# Fitting an antibody to an acyl carrier protein

How does an antibody grip a surface where oily side chains sit among acidic ones? Covering leucine, valine and phenylalanine is usually favorable, but separating a neighboring glutamate from water carries a cost. This site on a Streptomyces acyl carrier protein poses that problem. Every structure and binding outcome here is computed rather than measured.

The target sequence is: MPAAEIEKVVVEEWCAILETPDHTPDDEFFALGGNSLMAVEFVAKVEQRLGFAFPFEALFVEGTLGSVIEACRSVGAEAS

The starting antibody Fv is: VH: EVQLQESGPSLVKPSQTLSLTCSVTGDSLTLGRWSWIRKFPGNKLEYMGYIEKSGKTNYHPSLKSRISITRDTSKNQHYLQLSSVTTEDTATYYCANSLLDYWGEGTLVTVSA VL: DIVLTQSPATLSVTPGDSVSLSCRASQSIILALHWYQQKSHESPRLLIKYAMLRESGIPSRFSGSGSGTDFTLSINSVETEDFGMYFCQQSRLLPYTFGGGTKLEIK

This is the structural model for those sequences.
Amino acid sequence: MPAAEIEKVVVEEWCAILETPDHTPDDEFFALGGNSLMAVEFVAKVEQRLGFAFPFEALFVEGTLGSVIEACRSVGAEAS
Amino acid sequence: EVQLQESGPSLVKPSQTLSLTCSVTGDSLTLGRWSWIRKFPGNKLEYMGYIEKSGKTNYHPSLKSRISITRDTSKNQHYLQLSSVTTEDTATYYCANSLLDYWGEGTLVTVSA
Amino acid sequence: DIVLTQSPATLSVTPGDSVSLSCRASQSIILALHWYQQKSHESPRLLIKYAMLRESGIPSRFSGSGSGTDFTLSINSVETEDFGMYFCQQSRLLPYTFGGGTKLEIK
């Protein structure tokens, strides 16, 4: 799967779950009002669209949009 | 929908190599990792390892010296080999997708003299 | 390896009872805990993923809760088709590990 498609999927689901059109790589999911239920819903939707396991630590330990995109790209490269 | 089916011998002698095939139908090998799991008598489940589309593998540390997971993308098949088996390897063997939401039917392999 | 400890080993109940099954992890798995049902001669069936998300087609009487190291699967008003084995599984660290299971059986 192309890296640009992975980023598109992550950003779309991120913005949808957080209910915002704005995003930067430094945005933090939990600082922007995300909670645990929203987080697991976001993870599940990204997994459904991308077809590979979501890199859980990127969201729950690092927590930035940039870290999530980069981790998903890395997993997607190994899975393809 | 993805469907998985294990096949192979149901009886293997100690010290031999256990060899199983996972046949995948539907939207198969584009789904990333393909896993092998086994269930021992007494309902203990063990995740054995996976193979990715790239051919990269990851194995449970306790099996690393004896396990091989391979694939043939032209046949939509994944293969498990477990060498030097003992009676303790008697189990039902499952293949599953990367998210562990699609599982094969399982196949019982008995290791007995 | 992350050890998952399920308790109790067996729950004997009458249909209509409500039950809770426990799964405890040897270290934090955040929310990376999944619940499976396995009936005799069947493959495991995913019920709940990420501690709390019910899979499509799973009845609403099943729910999950918890985070960190302490997780619960709840079944409100057990039905006859619910008897069988229940396993938890963690996906935070490789190798993935399963709990020892809880057998839900008719009293």
């Amino acid at each position: 799967m192309p890296a640009a498609e992975i980023e598109k999927v992550v950003v779309e689901e991120w913005c949808a779950i957080l209910e915002t059109p704005d995003h930067t790589p430094d945005d933090e999911f939990f600082a922007l009002g995300g909670n645990s239920l929203m987080a697991v819903e976001f993870v599940a939707k990204v997994e459904q669209r991308l077809g590979f396991a979501f890199p859980f630590e990127a969201l729950f330990v690092e927590g930035t949009l940039g870290s999530v995109i980069e981790a998903c790209r890395s997993v997607g490269a190994e899975a393809s | 929908e993805v469907q998985l089916q294990e096949s192979g011998p149901s009886l293997v002698k100690p010290s031999q190599t256990l060899s199983l095939t996972c046949s995948v139908t539907g939207d198969s090998l584009t789904l990333g990792r393909w896993s092998w799991i086994r269930k021992f008598p007494g309902n203990k489940l063990e995740y054995m390892g996976y193979i990715e589309k790239s051919g990269k593998t990851n194995y449970h540390p306790s099996l690393k010296s004896r396990i091989s997971i391979t694939r043939d993308t032209s046949k939509n098949q994944h293969y498990l080999q477990l060498s030097s088996v003992t009676t303790e390897d008697t189990a039902t063997y499952y293949c599953a997708n990367s998210l562990l939401d699609y599982w094969g039917e399982g196949t019982l392999v008995t290791v007995s003299a | 390896d992350i050890v998952l400890t399920q308790s109790p080993a067996t729950l004997s109940v009458t249909p209509g009872d409500s039950v809770s099954l426990s799964c405890r992890a040897s270290q934090s798995i955040i929310l990376a805990l999944h619940w499976y049902q396995q009936k005799s001669h069947e493959s495991p069936r995913l019920l709940i993923k990420y501690a709390m998300l019910r899979e499509s087609g799973i009845p609403s009487r099943f729910s999950g809760s918890g985070s960190g190291t302490d997780f619960t699967l709840s079944i409100n008003s057990v039905e006859t088709e619910d008897f069988g084995m229940y396993f938890c599984q963690q996906s935070r660290l490789l190798p993935y590990t399963f709990g020892g299971g809880t057998k839900l059986e008719i009293k």

HC and LC mark the antibody's heavy and light chains, each numbered sequentially. Each variant is compared with the parent, the best design so far.

## The edges and center of the site

Does combining HC Glu52→Ser, HC Leu99→Ile, LC Arg92→Ser and LC Leu94→Lys improve binding? No, predicted binding is far worse, and no reliable complex emerges. In the parent, HC Glu52 sits close to the like-charged target Glu78, HC Leu99 rests on target Glu47, and LC Arg92 forms a salt bridge with target Glu57. LC Leu94 has no steady contact. Any relief of charge repulsion seems outweighed, but no single mutation can be blamed.

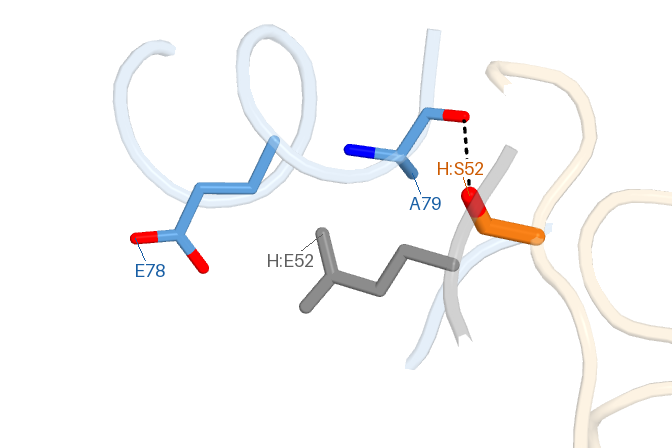
HC Glu52→Ser near target Glu78 and Ala79, with the old side chain gray, the new one orange and target residues blue. Each close-up shows one of several predicted models, with close polar atoms joined by dashes; only those that persist from model to model count as bonds in the text.

True or false: would HC Leu31→Gln with LC Tyr50→Asn cost some binding? True, a large loss is predicted, with no dependable placement on the target. HC Leu31 only grazes target Gly51, whereas LC Tyr50, in CDR-L2, lies against target Val40, Val43, Glu47 and Phe56 and hydrogen-bonds to Glu47. Losing that ring is the likelier cause.

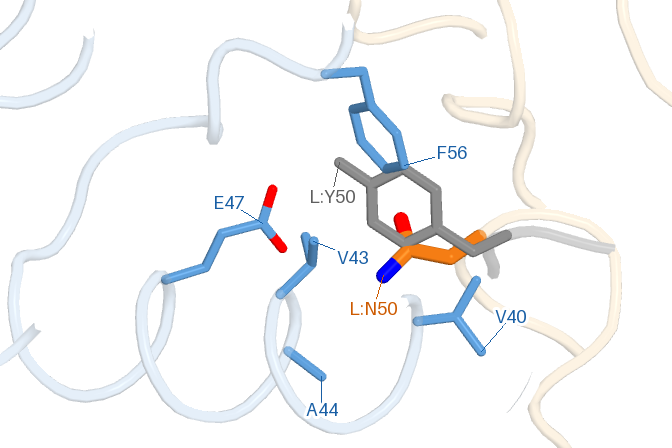
LC Tyr50→Asn beside target Val40, Val43, Glu47 and Phe56.

What is expected of HC Gly32→Ser, LC Leu31→Val, LC Leu53→Tyr and LC Arg92→His together? Binding is likely much impaired, and the binding mode becomes uncertain. HC Gly32 hardly reaches the target, but LC Leu31 covers target Val40, Phe56 and Phe60, and LC Leu53 meets target Val40 and Glu41. Reshaping both leucines while replacing the salt-bridging arginine may spoil the fit.

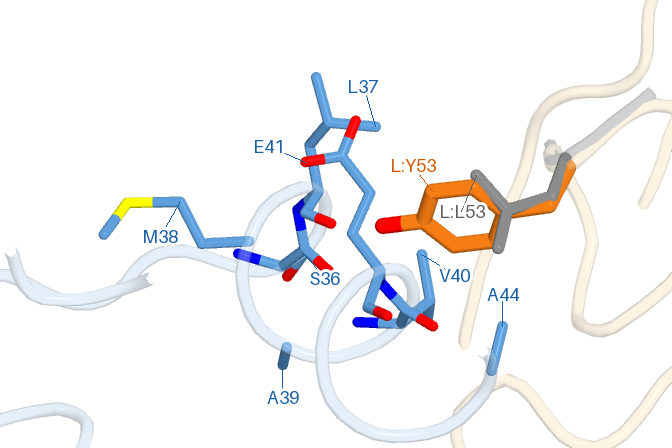
LC Leu53→Tyr, overlaid on the parent's pose, near target Leu37, Val40 and Glu41.

Is LC Tyr50→Glu harmful or helpful? Very harmful, according to the prediction, which finds no convincing complex. This lone mutation shows that the position matters. Glutamate would put a negative charge beside target Glu47 and give the nearby valines and phenylalanine little nonpolar cover.

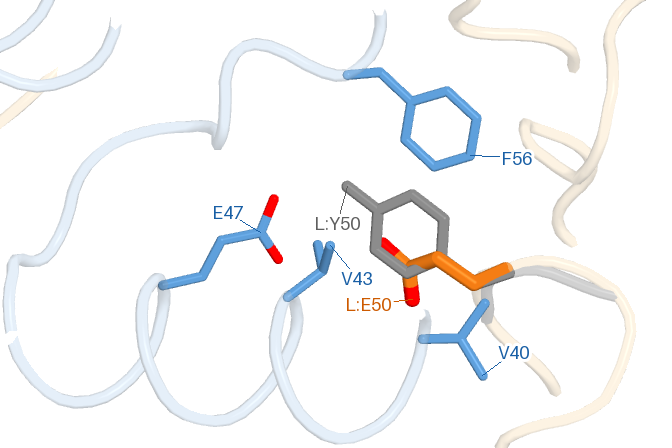
LC Tyr50→Glu, overlaid on the parent's pose, near target Val40, Val43, Glu47 and Phe56.

## Around the target's Ser36–Glu47 helix

What do HC Gly32→Ala, LC Ile30→Thr, LC Lys49→Arg and LC Leu53→Pro do to affinity? They sharply reduce predicted affinity, leaving no trustworthy pose. Threonine brings a hydroxyl to where LC Ile30 covers target Phe56 and Phe60, and proline may distort CDR-L2 beside target Val40. Either seems a likelier cause than the mutations at HC Gly32 and framework LC Lys49, which only brush the target.

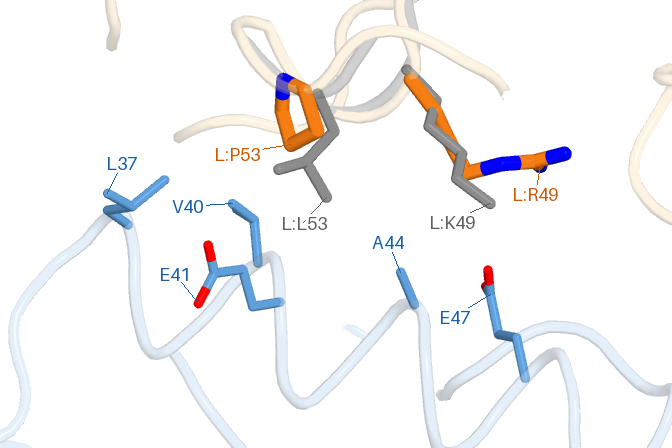
LC Leu53→Pro and LC Lys49→Arg, overlaid on the parent's pose, near target Val40, Glu41, Ala44 and Glu47.

Might a variant with HC Leu31→Asn, HC Glu52→Ala, LC Met52→Leu and LC Arg92→Leu bind more poorly? No, predicted binding is similar, so the parent stays. LC Leu52 keeps methionine's contacts with target Leu37 and Val40 and adds Ser36. HC Ala52 removes the repulsion with target Glu78, while HC Asn31 makes no steady contact. LC Leu92 rests against target Glu57 without a salt bridge, so that bridge appears dispensable here.

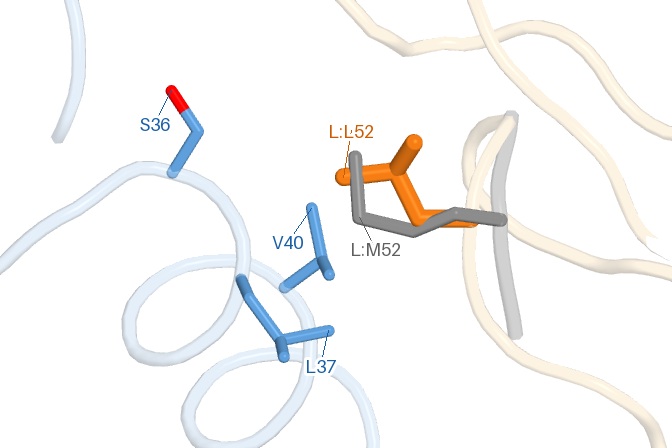
LC Met52→Leu beside target Ser36, Leu37 and Val40.

Does HC Leu99→Tyr with LC Tyr50→Leu improve binding? No, the computed outcome is far worse, with no settled pose. Both original residues touch target Glu47. Leucine at LC 50 stays nonpolar but lacks the ring and hydroxyl, which may explain the loss, though the HC mutation could contribute.

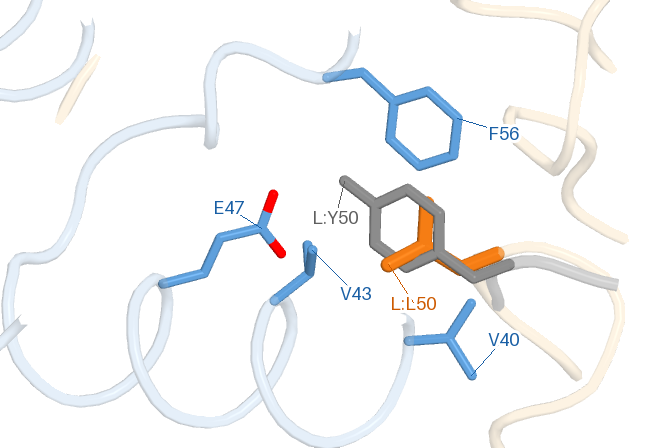
LC Tyr50→Leu, overlaid on the parent's pose, near target Val40, Val43, Glu47 and Phe56.

## The target's tail and Gly51 loop

True or false: would HC Lys53→Ser cost some binding? False, binding is predicted to hold about level, and the parent is kept. The lysine, in CDR-H2, leans on target Ser80. Serine instead makes a backbone-to-backbone hydrogen bond with target Ala79, while HC Leu31 picks up Ser80. The long side chain seems unnecessary at this edge.

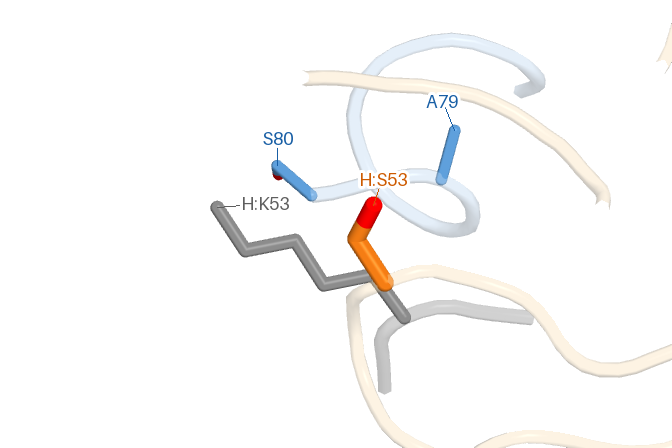
HC Lys53→Ser beside target Ala79 and Ser80.

How should HC Ser98→Trp with LC Arg92→Leu compare with the parent? Binding is likely improved, and this variant becomes the parent. The CDR-H3 serine scarcely touches target Gly51 and Phe52, whereas tryptophan spreads across Glu47, Gly51, Phe52 and Ala53. LC Leu92 trades the salt bridge for contact with target Phe56. HC Glu52 and HC Ser54 both leave target Glu78, ending a repulsion and a hydrogen bond. Added nonpolar cover plausibly helps, though neither mutation is tested alone.

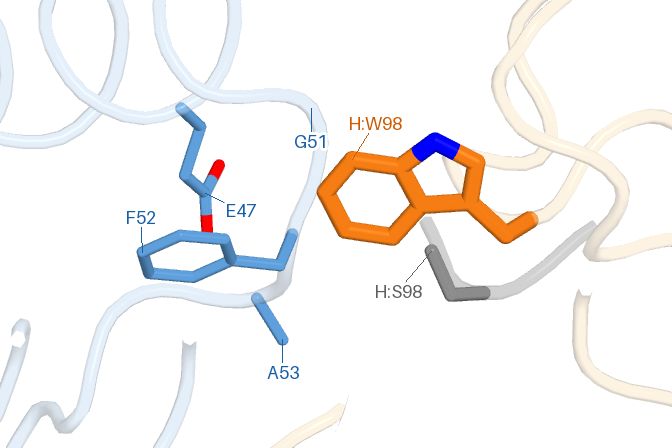
HC Ser98→Trp beside target Glu47, Gly51, Phe52 and Ala53.

Are HC Leu31→Gly, HC Gly32→Leu, HC Trp98→Ser and LC Met52→Leu together harmful or helpful? Helpful, by prediction, and all four carry forward with LC Leu92. The tryptophan's broad contact goes, but HC Leu32 in CDR-H1 now covers target Gly51, Phe52 and Ala79, suggesting that either CDR can serve this patch. HC Ser54 hydrogen-bonds to the backbone of target Glu78 and Ala79, and HC Lys56 gains a salt bridge with Glu78. HC Gly31 has no steady contact, and LC Leu52 touches the same residues as the parent's methionine.

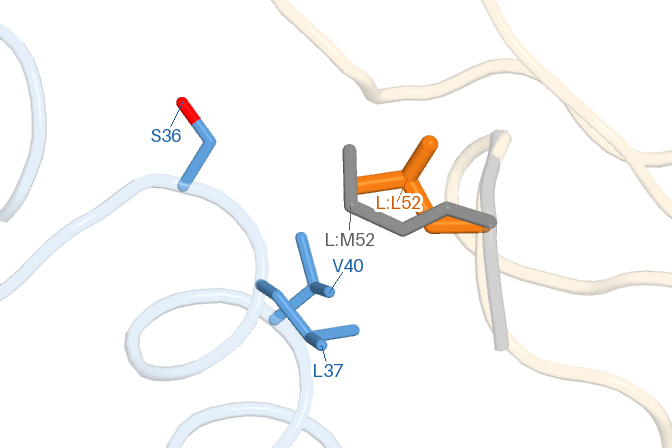
LC Met52→Leu with target Ser36, Leu37 and Val40.

## Target Phe56 and its surroundings

What does LC Tyr50→Asn alone do to affinity in this parent? It lowers predicted affinity. Asparagine still touches target Val40 and Phe56 but loses Val43 and Glu47, including the hydrogen bond. LC Lys49 forms a salt bridge with target Glu47, which apparently cannot make up for the missing tyrosine.

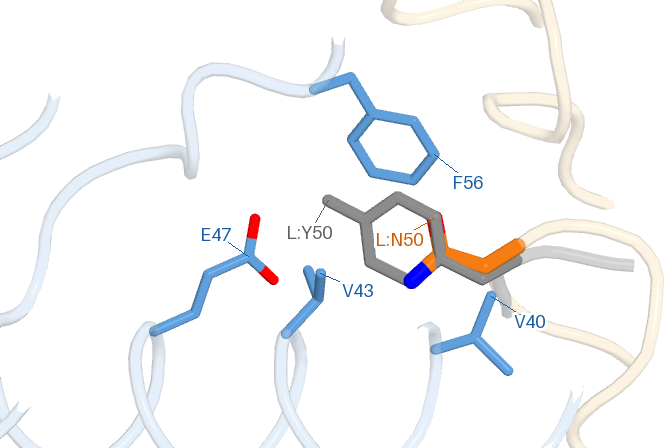
LC Tyr50→Asn with target Val40, Val43, Glu47 and Phe56.

Might HC Leu29→Arg, HC Leu32→Met, HC Leu99→Thr and LC Ile30→Val together weaken binding? Yes, poorer binding is expected. The last three keep their target partners, HC Arg29 loses a faint touch on target Gly51, and LC Ala32 slips off target Phe56. The smaller threonine and valine may fit less snugly, but the contacts do not settle the cause.

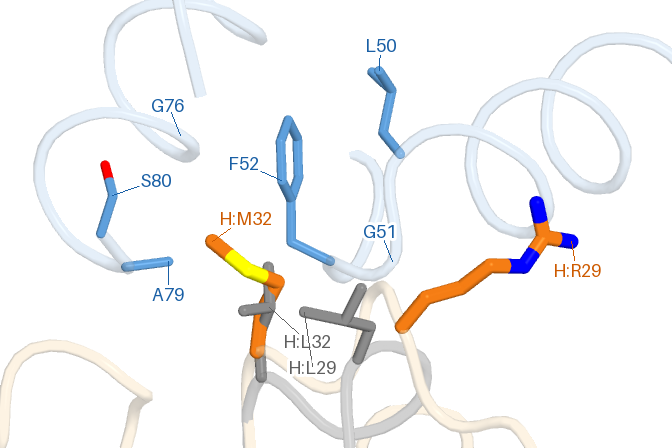
HC Leu32→Met and HC Leu29→Arg near target Gly51, Phe52 and Ala79.

Does LC Ile30→Tyr with LC Leu52→Met improve binding? No, modelled binding is far worse. The CDR-L1 tyrosine keeps target Phe56 and Phe60 and adds Glu57, while methionine gives up target Ser36. The HC Lys56 salt bridge also disappears. Since earlier parents tolerate the methionine, the bulkier tyrosine is the stronger suspect.

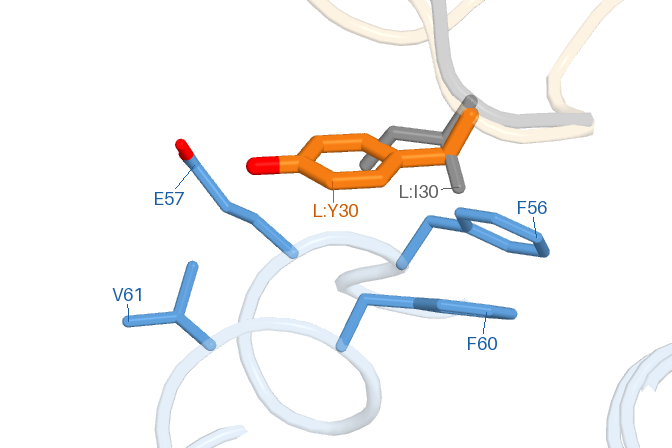
LC Ile30→Tyr beside target Phe56, Glu57 and Phe60.

True or false: would HC Glu52→Leu with LC Ala32→Leu cost some binding? True, the expected loss is large. HC Leu52 adds target Glu78 to its contact with Ala79, while HC Lys56 loses its bridge to that glutamate. LC Leu32 touches target Phe56 just as alanine does. Crowding at either position is possible, though the contacts do not establish it.

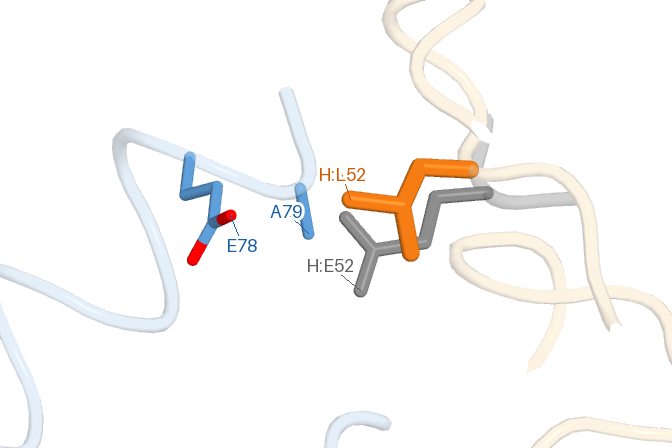
HC Glu52→Leu beside target Glu78 and Ala79.

## CDR-L2 and the HC loops

What is the outlook for HC Thr30→Leu, HC Glu52→Val, LC Leu52→Tyr and LC Leu53→Asn? Binding is likely much impaired, and no credible pose remains. HC Thr30 only skims target Gly51, and HC Glu52 rests on target Ala79. The two LC leucines both cover target Val40, so making one bulky and the other polar could disrupt that patch, although neither effect is isolated.

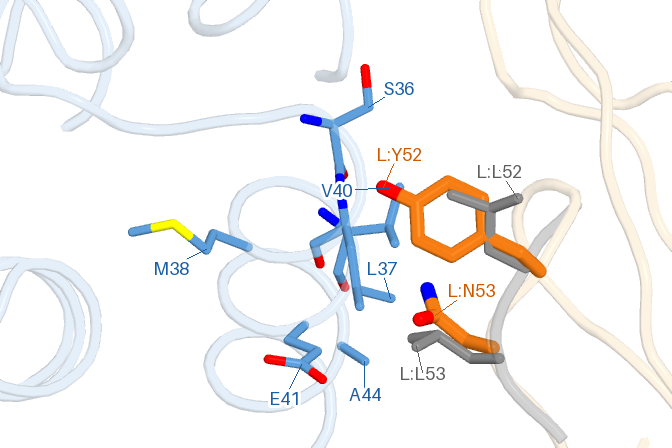
LC Leu52→Tyr and LC Leu53→Asn, overlaid on the parent's pose, near target Leu37, Val40 and Glu41.

Is HC Leu99→Phe harmful or helpful? Helpful, the prediction says, and it is kept. Leucine touches only target Glu47, while phenylalanine also reaches Gly51 and Phe52. This single mutation earns the credit, probably because a flat ring suits the exposed backbone around glycine. The earlier tyrosine here comes paired with the loss of LC Tyr50, so it is no fair test of a ring.

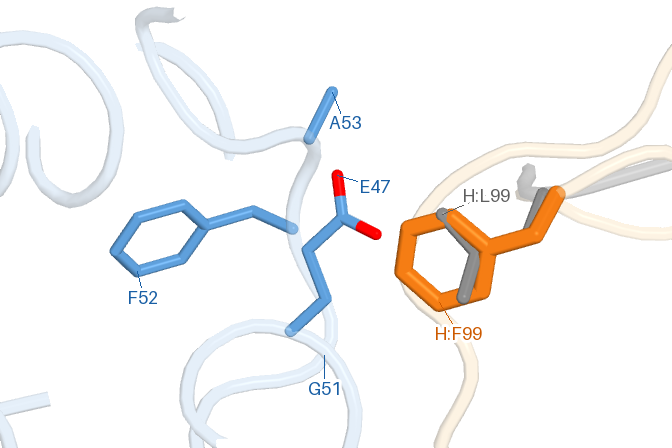
HC Leu99→Phe beside target Glu47, Gly51, Phe52 and Ala53.

## What the target wants

The HC Phe99 variant is the overall best, predicted to bind far better than the start and with a confidently modelled interface. It carries HC Leu31→Gly, HC Gly32→Leu, HC Leu99→Phe, LC Met52→Leu and LC Arg92→Leu.

Its sequence is: VH: EVQLQESGPSLVKPSQTLSLTCSVTGDSLTGLRWSWIRKFPGNKLEYMGYIEKSGKTNYHPSLKSRISITRDTSKNQHYLQLSSVTTEDTATYYCANSFLDYWGEGTLVTVSA VL: DIVLTQSPATLSVTPGDSVSLSCRASQSIILALHWYQQKSHESPRLLIKYALLRESGIPSRFSGSGSGTDFTLSINSVETEDFGMYFCQQSLLLPYTFGGGTKLEIK

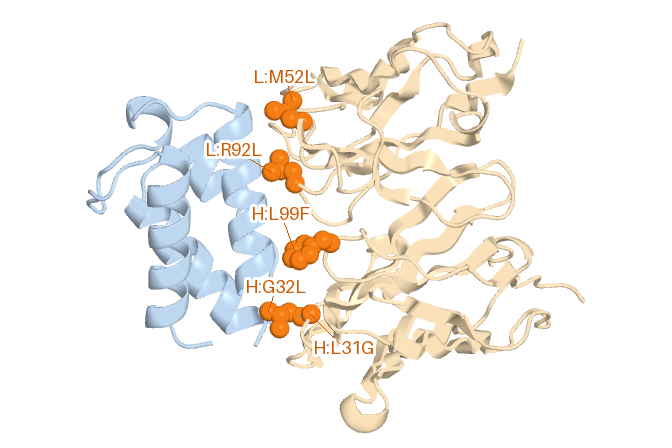
The final complex, with the target pale blue, the binder pale orange and side chains that differ from the start as orange spheres.

The predictions favor tyrosine at LC 50, where it covers target Val40, Val43 and Phe56 and hydrogen-bonds to Glu47. They also favor nonpolar cover for target Gly51 and Phe52, supplied by HC Phe99 and HC Leu32. These preferences rest on single mutations for LC Tyr50 and HC Phe99, and on combined changes elsewhere.

Aliphatic side chains suit the remaining nonpolar surface. LC Ile30, Leu31, Ala32 and Leu92 surround target Phe56, with the first two reaching Phe60, while LC Leu52 and Leu53 cover target Val40. At the edge, HC Ser54 bonds to the backbone of target Ala79, and a salt bridge to target Glu57 appears optional.

The predictions argue against an acidic or small polar residue at LC 50. More tentatively, they disfavor extra bulk at LC 30, 32 and 52, and replacing LC Leu53 with tyrosine, proline or asparagine.